The target was a MarR family transcriptional regulator from Actinomycetota: MRRRLRQSQAEGELTLPETAALSRLHRAGPTTSAALARLEQITPQSMGATLGSLEARGLVARGADPDDGRRVILSLTAAGGEVLRSRRNAKAEQLAQALAAEFTREELAQLLAAAPLIERVAERL

The starting binder was a nanobody (VHH), numbered sequentially along the chain: DVQLQESGGGLVQAGGSLRLSCAASGSISSFDQVGWWRQAPGKEREFVARIDRYGDTLLADSVKGRFTISIDSAENTLALQMNRLKPEDTAVYYCFASKKEFYWGQGTQVTVSS

Predicted structure:
């Protein structure tokens, strides 16, 4: 399992910090670079580099806070959301394939059908 | 050039309801996200809710279960239904939209009396 997750993580050429930042924006909604750095427990400088990379790829958008021009607000783009959705689906399929020897075809189909629902539950956490 | 205009604010007693609307000059469905932020006196703006182009919604923890966000495509409006209002919900509520750039409305005051 761990080796297969590393292979999935390499898809799309995203680092662990980049994936974490995208996931946080998905779960928490638009927020500032400083808030993201605090939530991910990394320095503002490291978060800035991560967000710069994501912005260059078109996965996040940035804008100024109208009340404080020093604050930068970040949000997912449609492309950023699609990357996260694609990774979730790939992980669900990889898990189902790893468990194939223990479940019937019908049970595996049920697991695959449930994966998007499980992700919706996880997004509430 | 995108213009956003909020309406529906006002004074309401705690436990009451309000419905905010946001009219857009361009198609709301063209944005990556549309939603609401709010600013209480003496505080920074904070995220309240958004809906993306796929119809997926997200609400801040402080308003989950009480607020509902929706789009009326026929009227090209964004709405925020606010139920079981609390005095801490008192704020100026701003409509926002994002794609390459961020767009903000002028804000509408919501005041919840105890």
């Amino acid at each position: 399992m761990r080796r297969r997750l590393r292979q999935s993580q390499a898809e799309g050429e995203l680092t662990l910090p980049e994936t974490a930042a995208l996931s946080r924006l998905h779960r928490a909604g638009p927020t500032t670079s400083a808030a993201l750095a605090r939530l991910e427990q990394i320095t503002p400088q490291s978060m800035g580099a991560t967000l710069g990379s994501l912005e260059a790829r078109g996965l996040v958008a940035r804008g100024a806070d109208p009340d404080d021009g020093r604050r930068v607000i970040l949000s997912l783009t449609a492309a950023g959301g699609e990357v996260l959705r694609s990774r979730r689906n790939a992980k669900a399929e990889q898990l189902a394939q790893a468990l194939a020897a223990e479940f019937t075809r019908e049970e595996l189909a049920q697991l695959l059908a449930a994966a998007p629902l499980i992700e919706r539950v996880a997004e509430r956490l | 050039d995108v213009q956003l205009q909020e309406s529906g604010g006002g004074l309401v007693q705690a436990g009451g309801s309000l419905r905010l609307s946001c009219a857009a000059s361009g198609s709301i469905s063209s944005f990556d996200q549309v939603g609401w932020w709010r600013q209480a006196p003496g505080k920074e703006r904070e995220f309240v809710a958004r809906i993306d182009r796929y119809g997926d919604t997200l609400l801040a923890d402080s308003v989950k279960g009480r607020f509902t966000i929706s789009i009326d495509s026929a009227e090209n409006t964004l709405a925020l239904q606010m139920n079981r209002l609390k005095p801490e919900d008192t704020a100026v509520y701003y409509c926002f939209a994002s794609k390459k750039e961020f767009y903000w409305g002028q804000g509408t005051q919501v005041t919840v009396s105890s």

All structures and changes in binding described here were predicted by computation, and none was observed in an experiment.

The first mutant carried Asp32Thr, and its predicted effect on affinity was strongly detrimental. In the starting binder, Asp32 of CDR1 lay against the target's Thr77 and Ala78 and hydrogen-bonded to the backbone of Ala78. With threonine there, the binder could not be placed reliably. A plausible inference is that a neutral, β-branched side chain could not reproduce the carboxylate's hydrogen bond.

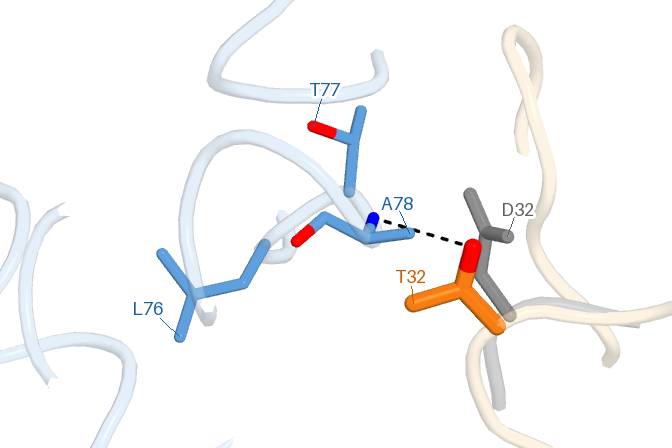
Asp32Thr beside target Leu76, Thr77 and Ala78, with the old side chain in gray, the new one in orange and the target's residues in blue. Dashes in these pictures mark polar contacts in a single prediction; the text goes by what most predictions agree on, which may be fewer bonds.

Tyr54Trp, in CDR2, was predicted to make the nanobody bind the target better. Tyrosine had rested only on the target's Arg85, whereas tryptophan also covered Ala78, Gly81 and Glu82 along the same helix. Glycine leaves a shallow, open patch on a helix, and the broad indole ring probably suited that surface. This mutant became the working design.

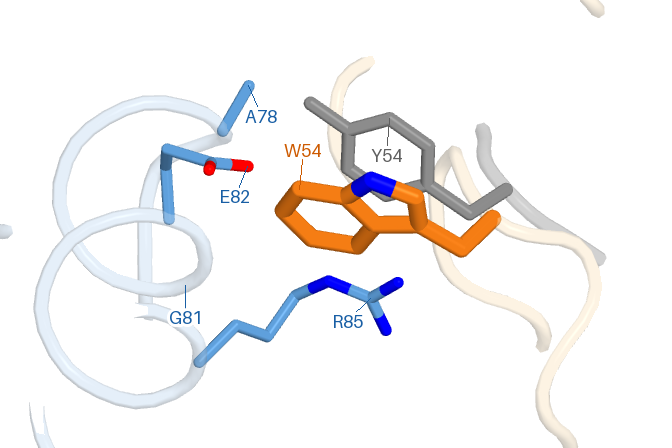
Tyr54Trp with target Ala78, Gly81, Glu82 and Arg85.

Trp54Phe + Ser98Thr + Lys99Arg was evaluated next, and this binder was expected to bind more weakly than the working design. The smaller ring at position 54 stayed on the target helix but no longer reached Ala78. In CDR3, Thr98 only grazed the target's Ser75 and Leu76, where serine had hydrogen-bonded to Ser75, and Arg99 remained as peripheral as lysine. The lost packing, the lost hydrogen bond or both could have been responsible.

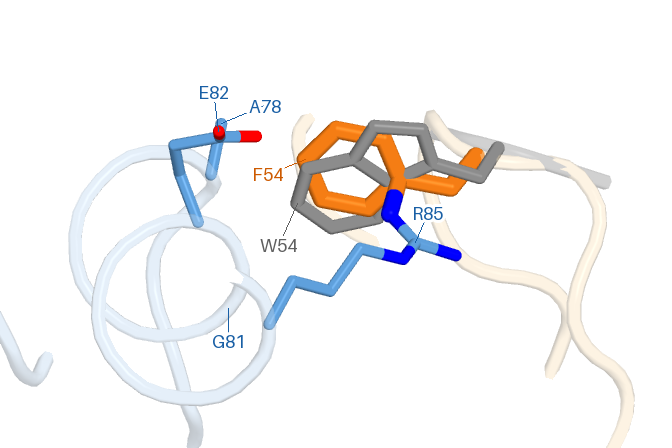
Trp54Phe with target Ala78, Gly81, Glu82 and Arg85.

The computed effect of Ser98Gln on affinity was detrimental. Glutamine preserved the hydrogen bond to the target's Ser75 and added packing against its Ala61, so the contacts did not explain the decline. An added contact does not by itself amount to an improvement.

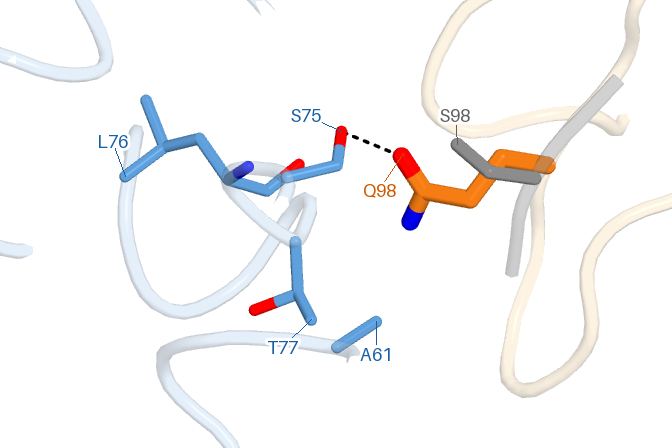
Ser98Gln among target Ala61, Ser75, Leu76 and Thr77.

With Arg53Lys, in CDR2, the nanobody was predicted to bind about as well as before. Both long, positively charged side chains leaned on the target's Ala78. Elsewhere the binder's Phe47 lost contact with the target's Gly29, at no evident cost. The working design kept arginine.

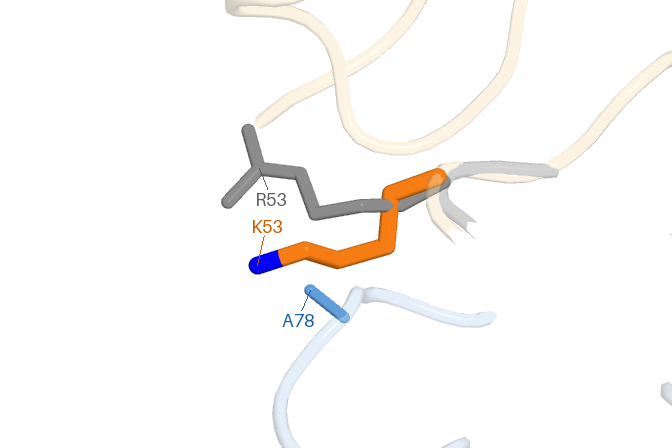
Arg53Lys next to target Ala78.

The mutant Trp54Asn + Leu58Tyr + Phe102Leu was modelled as binding far more weakly than the working design. Beforehand, Trp54 had covered the target helix, Leu58 of CDR2 had touched the target's Ala28, and Phe102 of CDR3 had lain across the target's strand residues Ala61, Arg62, Gly63, Ile73 and Ser75. No dependable bound structure emerged afterwards, and with all these patches altered together, the loss could not be assigned to one edit.

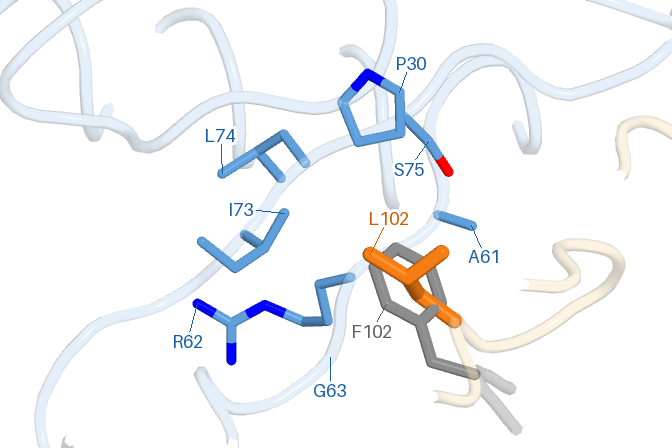
Phe102Leu with target residues including Ala61, Arg62, Gly63, Ile73 and Ser75.

For Asp32Glu + Leu58Ser + Phe102Tyr, the expected effect on affinity was severely detrimental. The arrangement of the complex became uncertain, leaving no new contacts to interpret. Chemically, glutamate lengthened the side chain that had bonded to the backbone of the target's Ala78, serine removed hydrophobic bulk beside its Ala28, and tyrosine added a hydroxyl to the ring that had covered its strands. Any of these might have mattered, including the seemingly conservative ones.

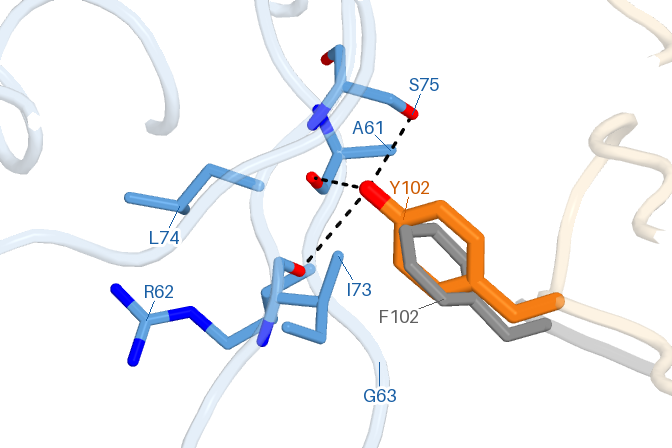
Phe102Tyr with target Ala61 to Gly63 and Ile73 to Ser75.

Phe102Leu alone made the nanobody bind much worse in the prediction. The phenyl ring had spread over the target's strands around Gly63 and Ile73, and with leucine no credible binding position was found. Hydrophobicity alone was apparently insufficient, perhaps because a flat ring fits over a glycine in a sheet better than a branched side chain does. This edit could have sufficed to sink the earlier triple mutant containing it, although that did not clear its companions.

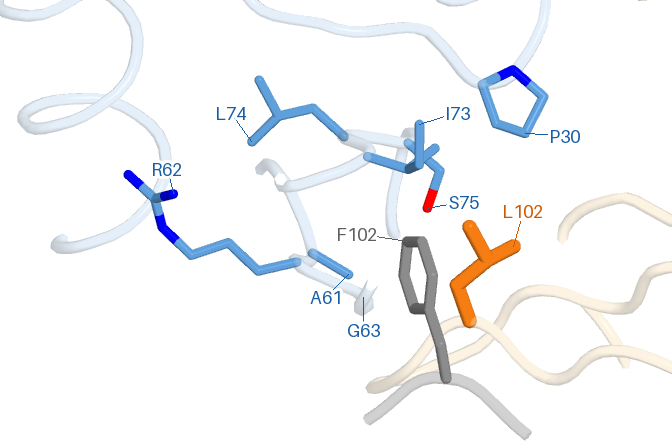
Phe102Leu with target Pro30, Ala61 to Gly63 and Ile73 to Ser75.

Leu58Pro gave a binder computed to bind far more weakly than the working design. Leucine had made a nonpolar contact with the target's Ala28, while the proline mutant could not be positioned with confidence. Proline restricts the backbone and lacks an amide hydrogen, so it may have distorted this end of CDR2 as well as removing the leucine's packing.

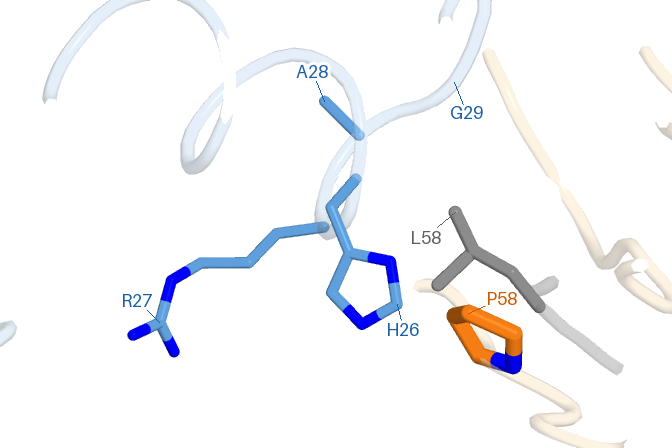
Leu58Pro beside target His26, Arg27, Ala28 and Gly29.

The predicted effect of Ser29Asp + Asp56Glu + Phe96Trp on affinity was beneficial. Position 29 in CDR1 made no lasting contact before or after, and Glu56 in CDR2 kept the salt bridge that aspartate had formed with the target's Arg85. In CDR3, Trp96 retained phenylalanine's packing on the target's Pro30 and extended to its Ser75. Aromatic faces pair well with proline rings, and the wider coverage was a plausible source of the gain, though the edits were not separated. All three were carried forward into the working design.

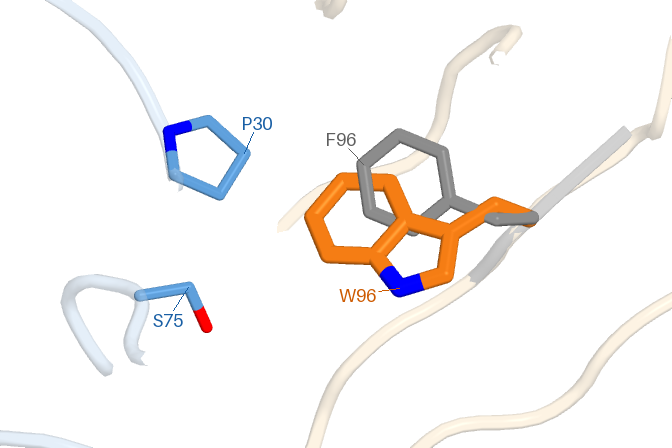
Phe96Trp with target Pro30 and Ser75.

Gln33Leu + Ser98Gln + Lys100Gly left the nanobody's modelled binding essentially unchanged. In CDR1, Gln33 had hydrogen-bonded to the backbone of the target's Leu76, which a leucine side chain cannot do. Gln98 now bonded to that backbone while keeping the bond to the target's Ser75 and resting on its Ala61. Gly100 brushed the target's Ala61 and Arg62, where lysine had made no stable contact. Gln98, unfavorable alone in the earlier background, may here have taken over the role of Gln33. The edits were not kept.

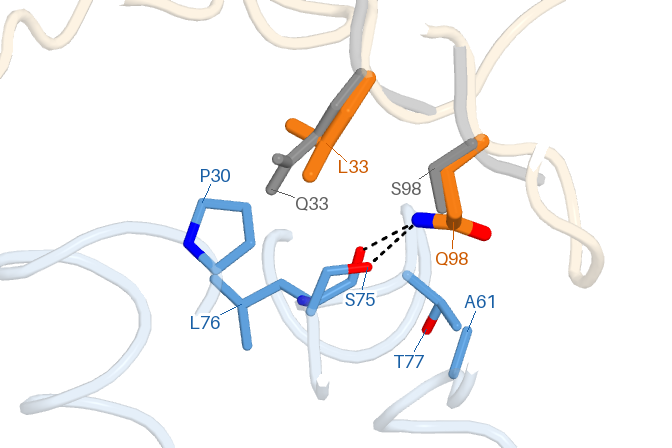
Ser98Gln and Gln33Leu with target Pro30, Ala61, Ser75, Leu76 and Thr77.

On evaluation, Asp32Phe + Arg53Val + Trp54Ile was expected to bind much more weakly than the working design. Phe32 still touched the target's Thr77 but lost both the packing and the backbone hydrogen bond at Ala78. Val53 maintained its contact with the target's Ala78, whereas Ile54 reached only its Arg85. The binder's Phe102 also slipped away from the target's Ser75. The losses at binder positions 32 and 54 seemed the likeliest causes, in line with the earlier single edits there.

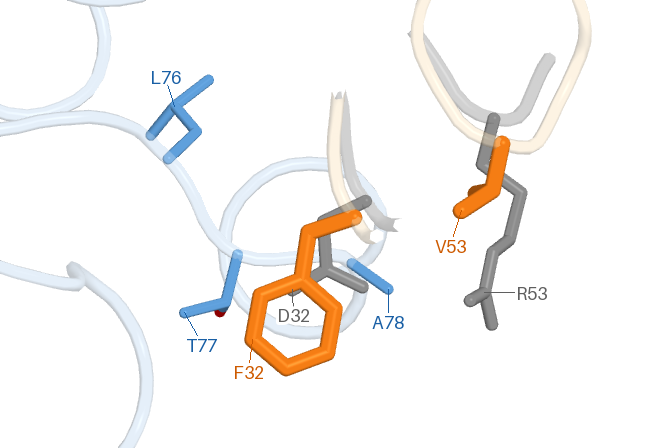
Asp32Phe and Arg53Val with target Leu76, Thr77 and Ala78.

No appreciable effect on affinity was expected from Gln33Leu + Arg53Ala + Lys100Gly. Leu33 again gave up the hydrogen bond to the target's Leu76, Ala53 only skimmed its Ala78, and Gly100 came lightly against its Ala61. This time no Gln98 was present to compensate, which suggested that the bond from Gln33 was dispensable, at least in this combination. The working design stayed as it was.

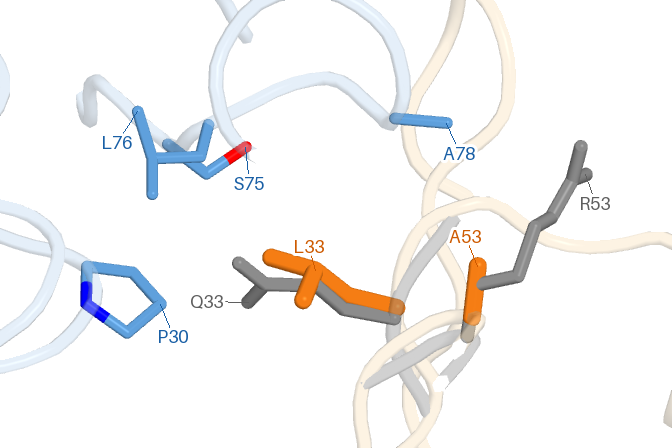
Gln33Leu and Arg53Ala with target Pro30, Ser75, Leu76 and Ala78.

Leu58Ile + Lys99Asn + Phe102Ile was predicted to make the nanobody bind far worse. Leu58 had rested on the target's Arg27 and Ala28, Lys99 had scarcely reached its Ala61, and Phe102 had covered its strands. The mutant yielded no trustworthy complex. Replacing the ring at position 102 with an aliphatic group echoed Phe102Leu and was the leading suspect, but the other edits may have contributed.

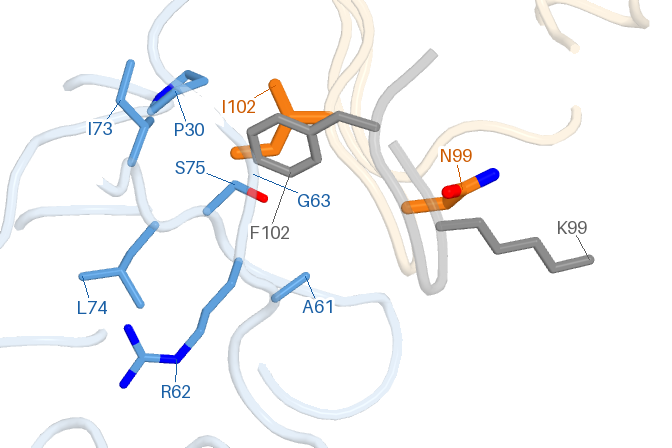
Phe102Ile and Lys99Asn with target Pro30, Ala61 to Gly63 and Ile73 to Ser75.

The Glu101Gln mutant was computed to bind about as strongly as the working design. Neither side chain at this CDR3 position engaged the target steadily, so removing the negative charge presumably disturbed little. The edit was not adopted.

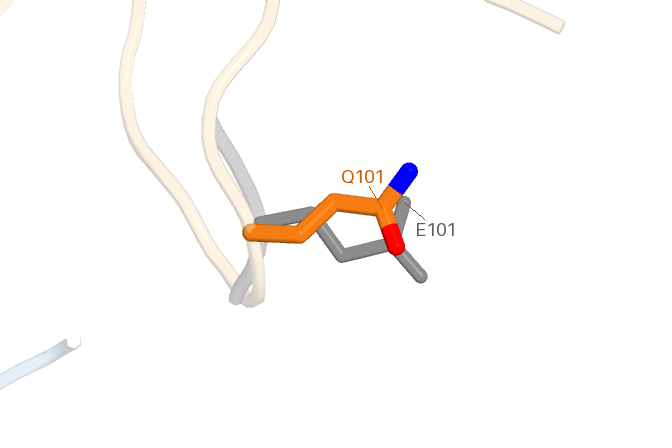
Glu101Gln, with no target residue near enough to be drawn.

For Arg53Ala on its own, the predicted effect on affinity was negligible. Arginine's packing against the target's Ala78 dwindled to a glancing touch. Together with Arg53Lys, this implied that neither the length nor the charge of this side chain contributed much, despite its place at the interface. Arginine was again retained.

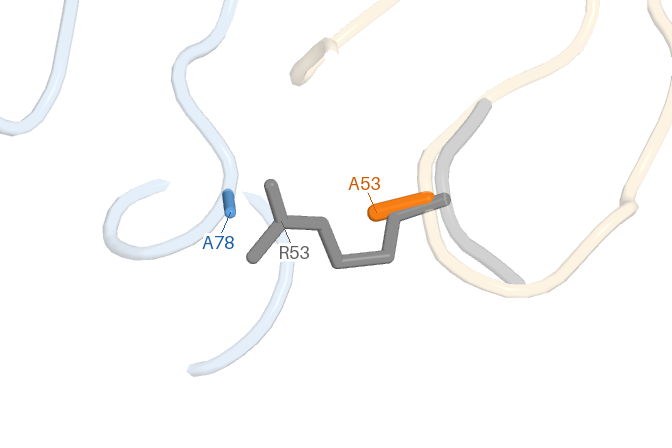
Arg53Ala next to target Ala78.

With Gln33Met + Trp54Ser + Trp96Phe, the nanobody was modelled as binding much worse. Met33 traded the hydrogen bond to the target's Leu76 for packing on its Pro30. Ser54 hydrogen-bonded to the target's Arg85 but left the helix face uncovered, and Phe96 held the target's Pro30 without reaching Ser75. Elsewhere the binder's Asp52 gained a salt bridge to the target's Arg85, while binder Arg45 lost its salt bridge to target Asp65 and binder Ser98 its hydrogen bond to target Ser75. The new contacts apparently could not offset these losses, though no single edit could be blamed.

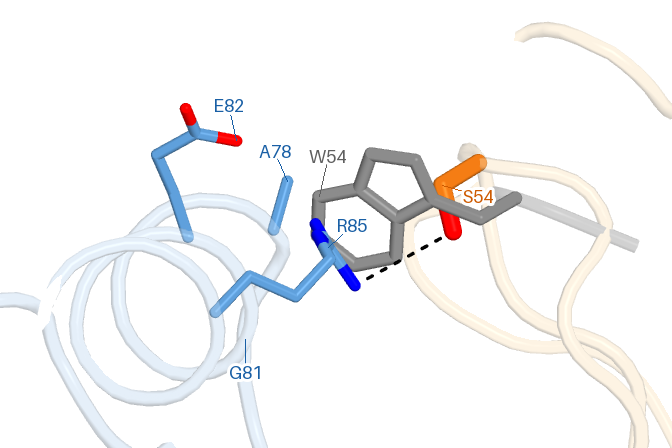
Trp54Ser with target Ala78, Gly81, Glu82 and Arg85.

Trp96Asp produced a binder expected to bind far more weakly than the working design. Tryptophan's packing on the target's Pro30 and Ser75 vanished, and aspartate formed no lasting contact in its place. The salt bridge from the binder's Arg45 to the target's Asp65 also broke. The short side chain probably left a gap and put an unpartnered charge in a largely nonpolar spot.

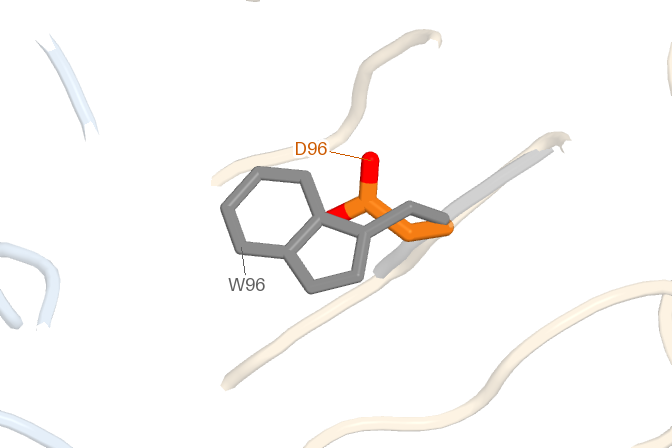
Trp96Asp, with the old binder laid onto the new pose and no target residue near enough to be drawn.

The computed effect of Trp96Val on affinity was detrimental. Valine also failed to keep contact with the target's Pro30 and Ser75, yet it cost less than aspartate had. The comparison suggested that this position needed bulk to reach the target, and that a small nonpolar side chain was easier to accommodate than a small charged one.

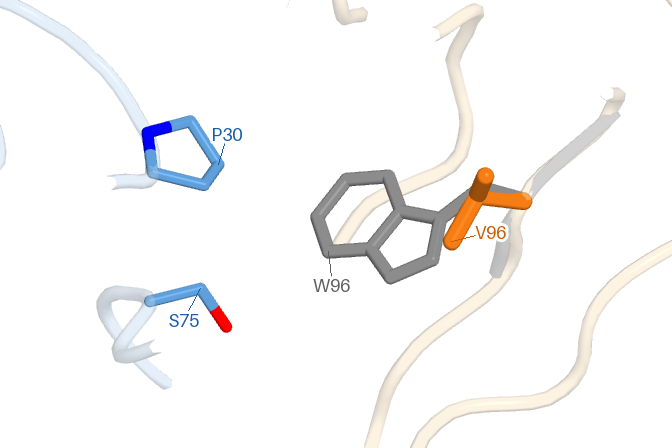
Trp96Val with target Pro30 and Ser75.

The best design overall was the working design carrying Ser29Asp + Tyr54Trp + Asp56Glu + Phe96Trp. It was predicted to bind far better than the starting nanobody, and its interface was modelled with confidence.

Its sequence was: DVQLQESGGGLVQAGGSLRLSCAASGSIDSFDQVGWWRQAPGKEREFVARIDRWGETLLADSVKGRFTISIDSAENTLALQMNRLKPEDTAVYYCWASKKEFYWGQGTQVTVSS

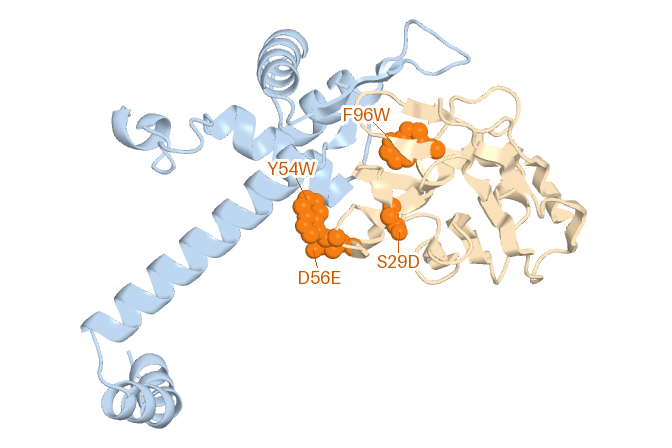
The whole final complex, with the target in pale blue, the binder in pale orange and the side chains that differ from the start as orange spheres.

Taken together, the predictions favored broad aromatic side chains on the binder: Trp54 along the target helix from Ala78 to Arg85, Trp96 against the target's Pro30 and Ser75, and Phe102 across its strands around Gly63. They also favored keeping Asp32 for its hydrogen bond to the backbone of target Ala78, the small polar Ser98 beside target Ser75, and the nonpolar Leu58 against target Arg27 and Ala28, although only proline was tried alone at position 58.

Around these, the binder's Glu56 paired with the target's Arg85, and its framework residues Glu44 and Arg45 formed salt bridges with the target loop bearing Asp65, Asp67 and Arg71. The framework aromatics Trp37, Phe47 and Trp104 together covered the target's Pro30, Pro66 and Ile73. These framework positions were never edited, so their value was inferred from contacts alone. Binder positions 53 and 101 tolerated change, as did 33 and 100 in some combinations, without any predicted gain.

The predictions argued against smaller side chains at binder positions 54 and 96, especially aspartate at 96, and against an aliphatic residue at 102, proline at 58, glutamine alone at 98 or the replacement of Asp32. Above all, they favored a binder that covered this target's small and nonpolar residues with large, flat rings while preserving the aspartate's bond to the target backbone.